Client: The target is a LIM zinc-binding domain-containing protein from Orbiculariae: MENQYRKKSVSQYCWDCGETIRDKYLLYALDRYWHTECLKCSVCRVMLADAGTSCYTKSGLILCREDYLRLFGREGECQACHETIPATEMVMKIQGLAYHLRCFICSRCHGALSLGDKYQLWEGRLLCDRECLRLFRKSMGAPPNRRAPKAPRMAASTAKT

The starting minibinder is: MEKLLKMAKKHLEELRAGKFEGMLIFREPTPDDEDEELPQGSSEFFDAYQDNPNSEEAKEARERYIKSVERYIKYLERKISQ

This is the structural model for those sequences.
Amino acid sequence: MENQYRKKSVSQYCWDCGETIRDKYLLYALDRYWHTECLKCSVCRVMLADAGTSCYTKSGLILCREDYLRLFGREGECQACHETIPATEMVMKIQGLAYHLRCFICSRCHGALSLGDKYQLWEGRLLCDRECLRLFRKSMGAPPNRRAPKAPRMAASTAKT
Amino acid sequence: MEKLLKMAKKHLEELRAGKFEGMLIFREPTPDDEDEELPQGSSEFFDAYQDNPNSEEAKEARERYIKSVERYIKYLERKISQ
């Protein structure tokens, strides 16, 4: 049946398939309209509206949270807790590894590490000095490591993707 | 619409607090009128955010996006009260 009046309304086109959306409901995401079935993760093909309430983009891909973090999360993933660091949050970066400021603590004594202080890094774990490193490695059953690296100094930076 | 309003308000709080958990997916009735006020600028903000979250570009895009979400919330409140 025809509409009882003619409005100057624009048809909504699905950004994925290019066809007019005639369904009762649609998705609006990424400043675009989508059929419910057409907004899918580029990797796992899950329908993104079923997987959650948000999506991510990088390098021309549209991604669910899980695949976004798996493919690109190393730049924004805390190496201590393995959770994503929001990009507006300050981070500590050492040798390309990022940490929440709250996770920037010694793995052995749990003391806070300060900007400009020395630290030890062993298998992604932070230690405040060589003694904590020795004790931590011993508690983990690791053999003595005669090649412990020199302690570099660190500076805080903002998170980037 | 009440679910959309709750979601939009939560999103606005997260944007103002600097906690961003990806770009929202809104499930809407297919629009049939000209006064629809959907949020705009989420992709522009996210692109700038990924490149340099502390740039003036990202901060400005964030503010524009926040304002569009505020307008969307007002639109939803009007539609619910009708």

Consultant: Every structure and binding outcome here is a prediction, with no measured affinity behind it.

Client: Is a design with I25Y, R27F and Q50Y predicted to bind more tightly or more loosely than the start?

Consultant: Far more loosely, with no reliable placement on the target. Binder I25 originally nestles among target L27, A29, L39, L48, A49 and T53 to C55, where tyrosine may be too bulky. However, binder R27 also touches target L27, and binder Q50 hydrogen-bonds to target T57 and Y68, so any of the changes could be responsible. The start remains the reference.

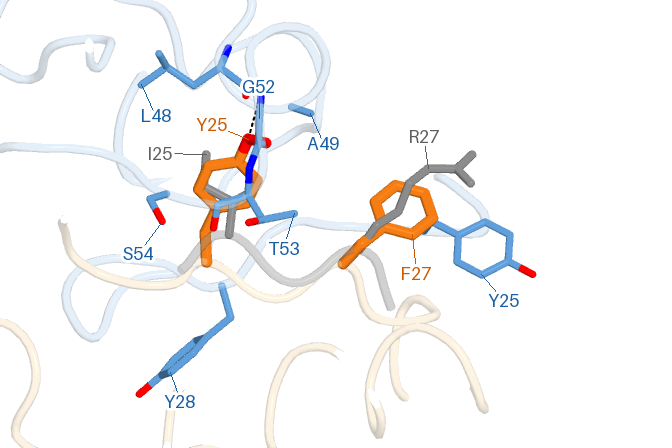
I25Y and R27F near target Y25, L48 and T53, with old side chains gray, new ones orange and target residues blue. In every panel, a dashed line is a polar contact in that particular model; some don't hold up in repeat predictions, and the text doesn't count them.

Client: What would you expect P39V, G41N and Y49I to do to binding?

Consultant: Probably weaken it greatly, and the binding mode becomes uncertain. In the reference, binder P39 and G41 make backbone hydrogen bonds to target Y28 and D31, while binder Y49 has no steady contact. Replacing proline and glycine may reshape that loop.

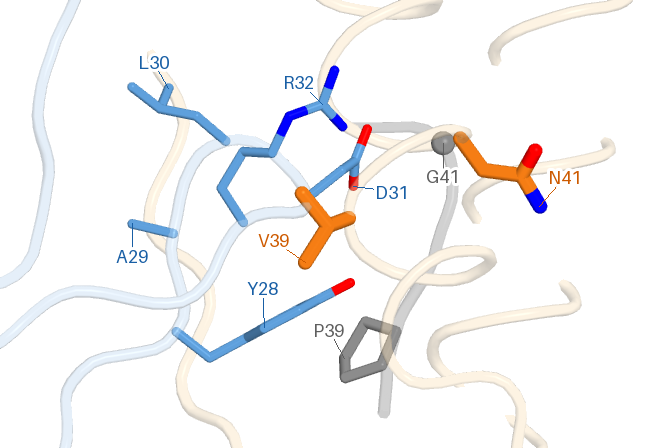
P39V and G41N, overlaid on the earlier pose, near target Y28 and D31.

Client: Does R27E help or harm?

Consultant: It harms predicted binding. Binder R27 lies against target L27, but the glutamate design cannot be placed with confidence. A negative charge may suit this spot poorly.

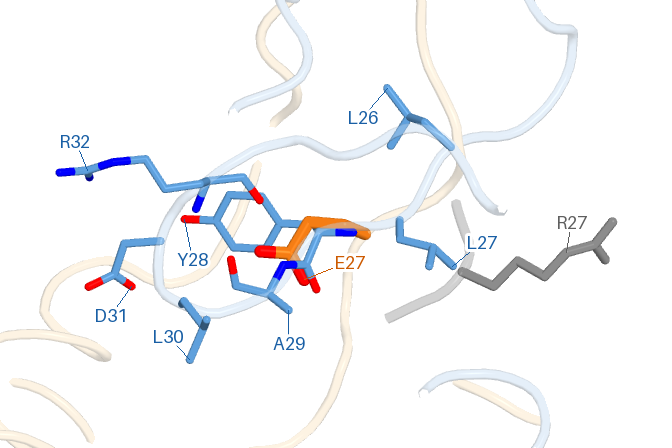
R27E, overlaid on the earlier pose, near target L26, L27 and Y28.

Client: Is E34Y tighter or looser?

Consultant: Looser, the prediction says, with no dependable pose. Binder E34 has no lasting target contact to lose, so the contacts leave this unexplained.

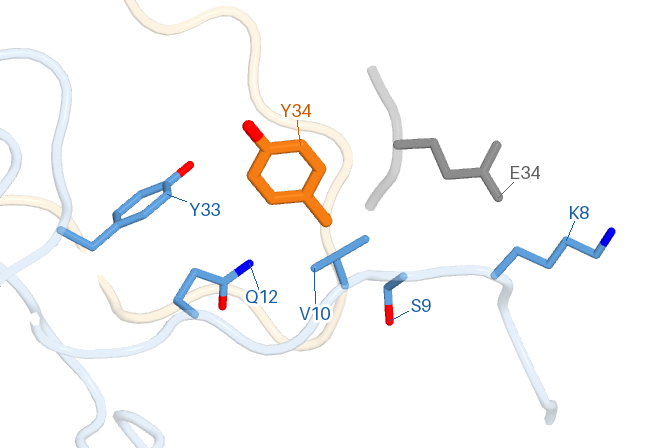
E34Y, overlaid on the earlier pose, near target V10, Q12 and Y33.

Client: What do you expect from G18T, S42N and Q50Y?

Consultant: Probably much weaker binding, and the pose is unresolved. Binder G18 has no steady contact, but binder S42 hydrogen-bonds to target D31 through both backbone and side chain, which asparagine may not reproduce. Q50Y has now appeared in two much weaker designs, though never alone. We still keep the start.

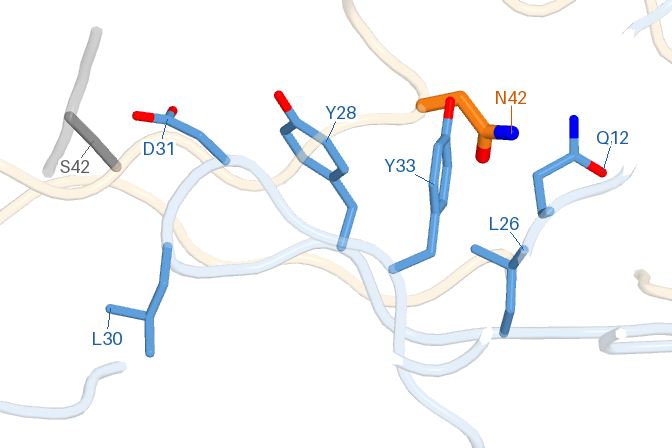
S42N, overlaid on the earlier pose, near target Y28, L30 and D31.

Client: Tell me plainly whether P29I helps or harms.

Consultant: It helps in the prediction, and becomes the reference. Binder P29 rests on target Y25, whereas isoleucine lies against target L26 and takes over the backbone hydrogen bond that binder E28 made there. Unlike proline, it has a backbone NH to offer. Binder R27 also gains a hydrogen bond to target A49, so the benefit may come from a wider adjustment of the strand.

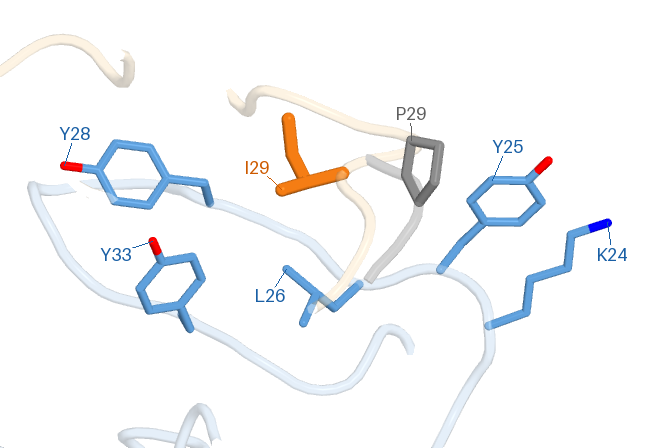
P29I beside target Y25 and L26.

Client: Against that reference, are E28M, I29P and R71K together tighter or looser?

Consultant: Tighter, as modelled, so they carry forward. The pose shifts and the restored proline returns to target Y25. Where binder E28 only grazed the target, M28 bonds to the backbone of target L26 and nestles against target L26 and Y28. Binder position 71 stays out of contact. Methionine's flexible, hydrophobic side chain plausibly explains the gain, although it is not tested alone.

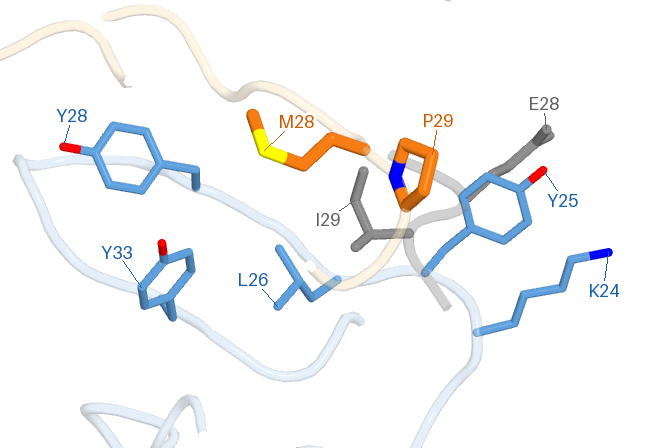
I29P and E28M beside target Y25, L26 and Y28.

Client: What would you expect of I25L?

Consultant: Probably weaker binding. The pose moves, and leucine keeps target L48 and T53 to C55 but loses target L27, A29, L39 and A49. The two side chains are the same size, which suggests that isoleucine's branching close to the backbone fits this pocket better.

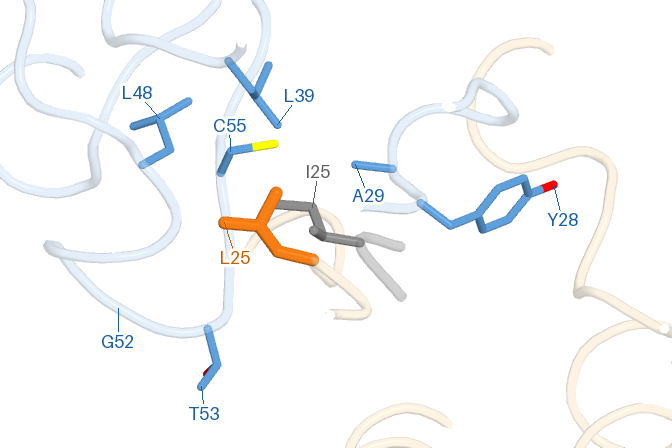
I25L among target A29, L39, L48 and C55.

Client: Do P31Y, S42P and D51Y help or harm?

Consultant: They harm computed binding, and the binder shifts. Binder P31 sits against target Q12 and L26, while tyrosine merely brushes target K8 and I21 to D23. Proline at binder position 42 has neither serine's hydroxyl nor its NH, and the bonds to target D31 disappear. Binder position 51 makes no steady contact either way. Either loss could account for the decline.

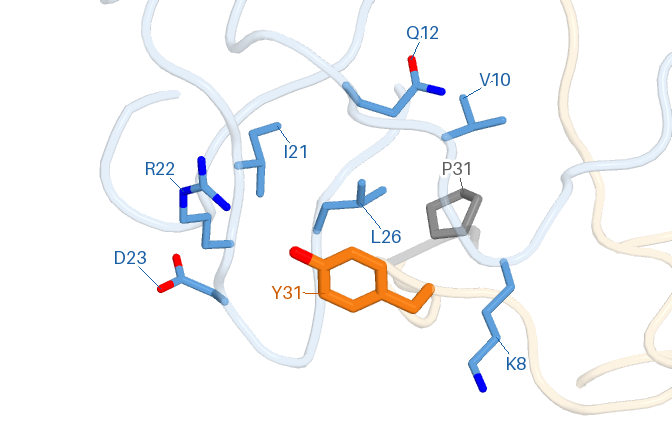
P31Y near target Q12, I21, D23 and L26.

Client: Tighter or looser with F20D, I25L and R27F?

Consultant: Predicted to be looser. Binder position 20 goes from no steady contact to skimming target Y56 and Y68. Binder F27 keeps arginine's contacts with target Y25 and L27 and adds target T36. But binder L25 sheds the same pocket contacts as before, making it the likeliest cause. The reference stays.

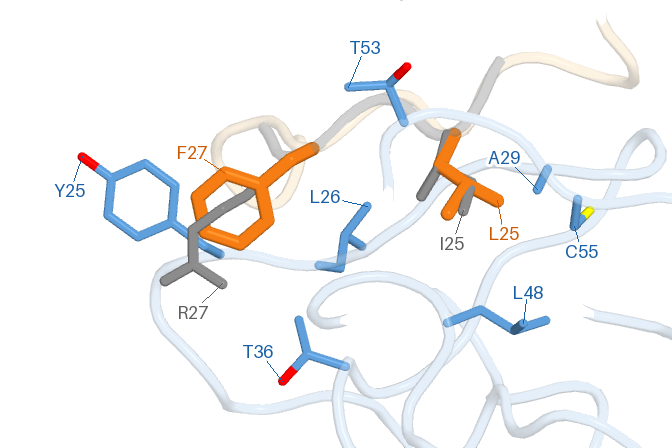
I25L and R27F near target Y25, T36, L48 and C55.

Client: What should L24P do to binding?

Consultant: Probably strengthen it, and this becomes the reference. Leucine and proline both make only glancing contact with target Y28, A29, T53 and S54, so contacts do not explain the gain. Proline may stiffen the loop between binder M23 and I25, which both bond to the target's backbone.

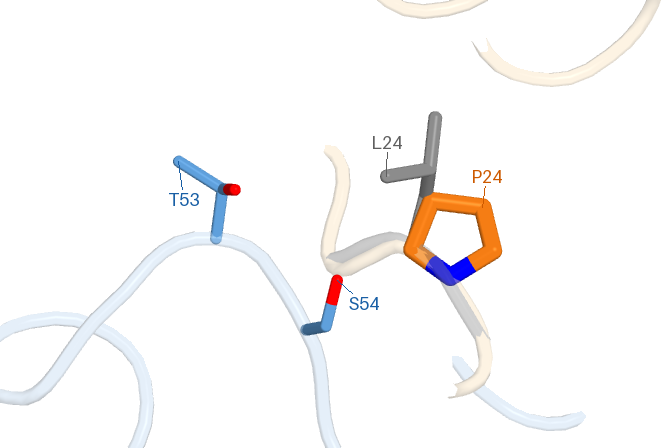
L24P beside target T53 and S54.

Client: Does M23Y help or harm?

Consultant: Neither, by prediction, so methionine stays. Both residues lean on target L30 and make a backbone hydrogen bond with target C55. The site apparently accepts either large side chain.

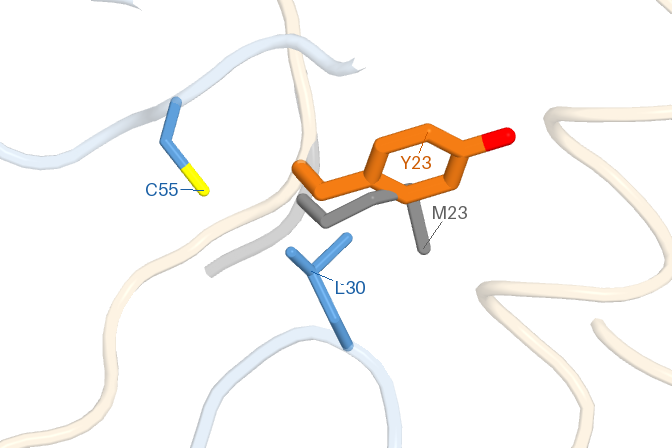
M23Y beside target L30 and C55.

Client: Is D32E tighter or looser?

Consultant: Neither; predicted affinity about matches the reference, which we keep. Binder D32 grazes target V10, and the longer glutamate adds only a faint touch on target K8.

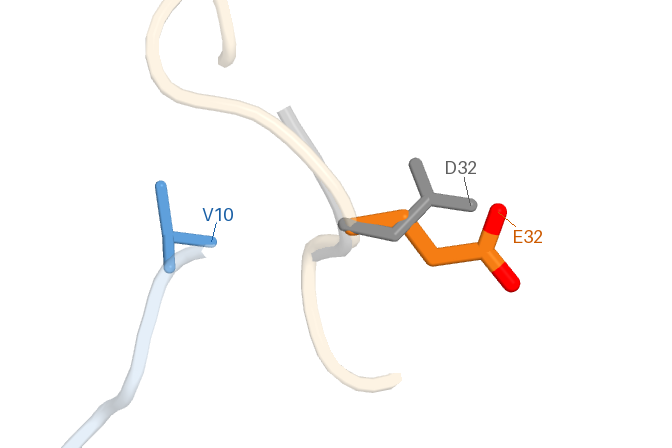
D32E near target V10.

Client: What would you expect from T30E, D32I and S43H?

Consultant: Probably little difference, so they are not adopted. Binder E30 keeps its backbone bond to target K24 but loses threonine's side-chain bonds to the backbone of target D23 and K24. Binder H43 gives up serine's bond to target L30, while keeping the backbone bond to target D31. New contacts, binder I32 with target L26 and binder H43 with target T57, may offset those losses.

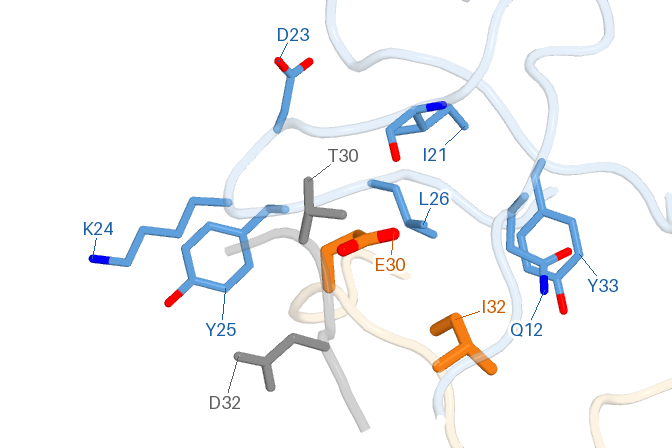
T30E and D32I near target D23, K24 and L26.

Client: And R27Q, help or harm?

Consultant: Neither, in the model, and arginine stays. Glutamine retains contact with target L27 and loses target Y25. A positive charge thus seems unnecessary here, even though negative glutamate fared worse in the starting design.

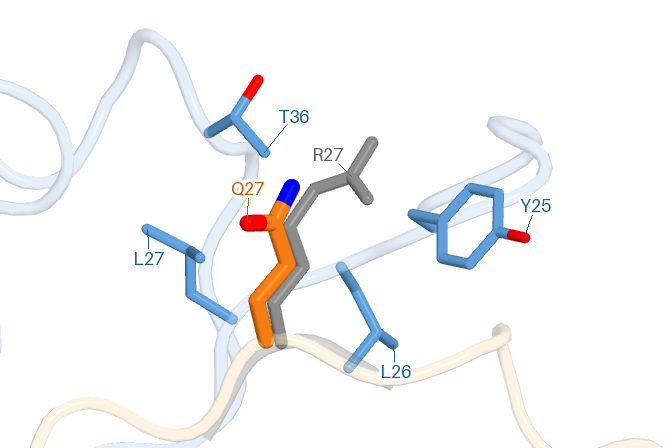
R27Q beside target Y25 and L27.

Client: Which design is best overall?

Consultant: The one carrying L24P, E28M and R71K, which has a confidently modelled interface and is predicted to bind far better than the start: MEKLLKMAKKHLEELRAGKFEGMPIFRMPTPDDEDEELPQGSSEFFDAYQDNPNSEEAKEARERYIKSVEKYIKYLERKISQ

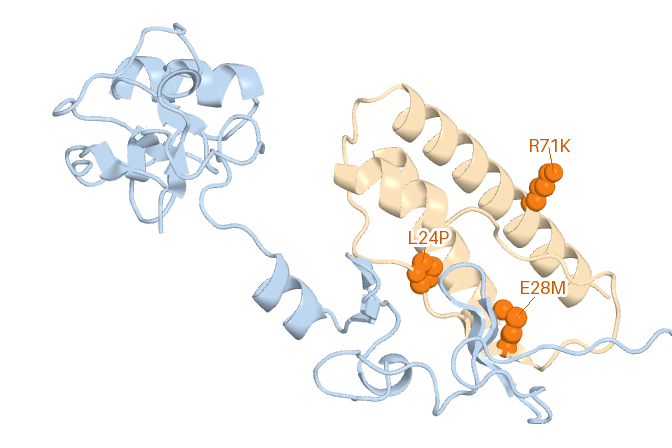
The final complex, with the target pale blue, the binder pale orange and side chains that differ from the start as orange spheres.

Client: So what does this target want from a binder?

Consultant: The predictions favor an extended segment that pairs with the target's backbone: binder M23 with target C55, I25 with target T53, F26 with target Y28, M28 with target L26 and T30 with target K24. On the binder, they favor isoleucine at 25 for the hydrophobic pocket around target L39 and L48, proline at 24 and probably a hydrophobic side chain at 28. Position 23 accepts methionine or tyrosine, 27 arginine or glutamine, and 32 either acidic residue.

Farther along, the best design keeps binder P31 against target L26, L38 and P39 against target Y28, G41 to S43 bonded to target D31, and Q50 bonded to target T57, though none of these is varied alone.

The predictions argue against the binder changes I25L, R27E and E34Y. Tyrosine at 25, 31 or 50 and replacements at 39, 41 or 42 also deserve caution, but those appear only in combined changes.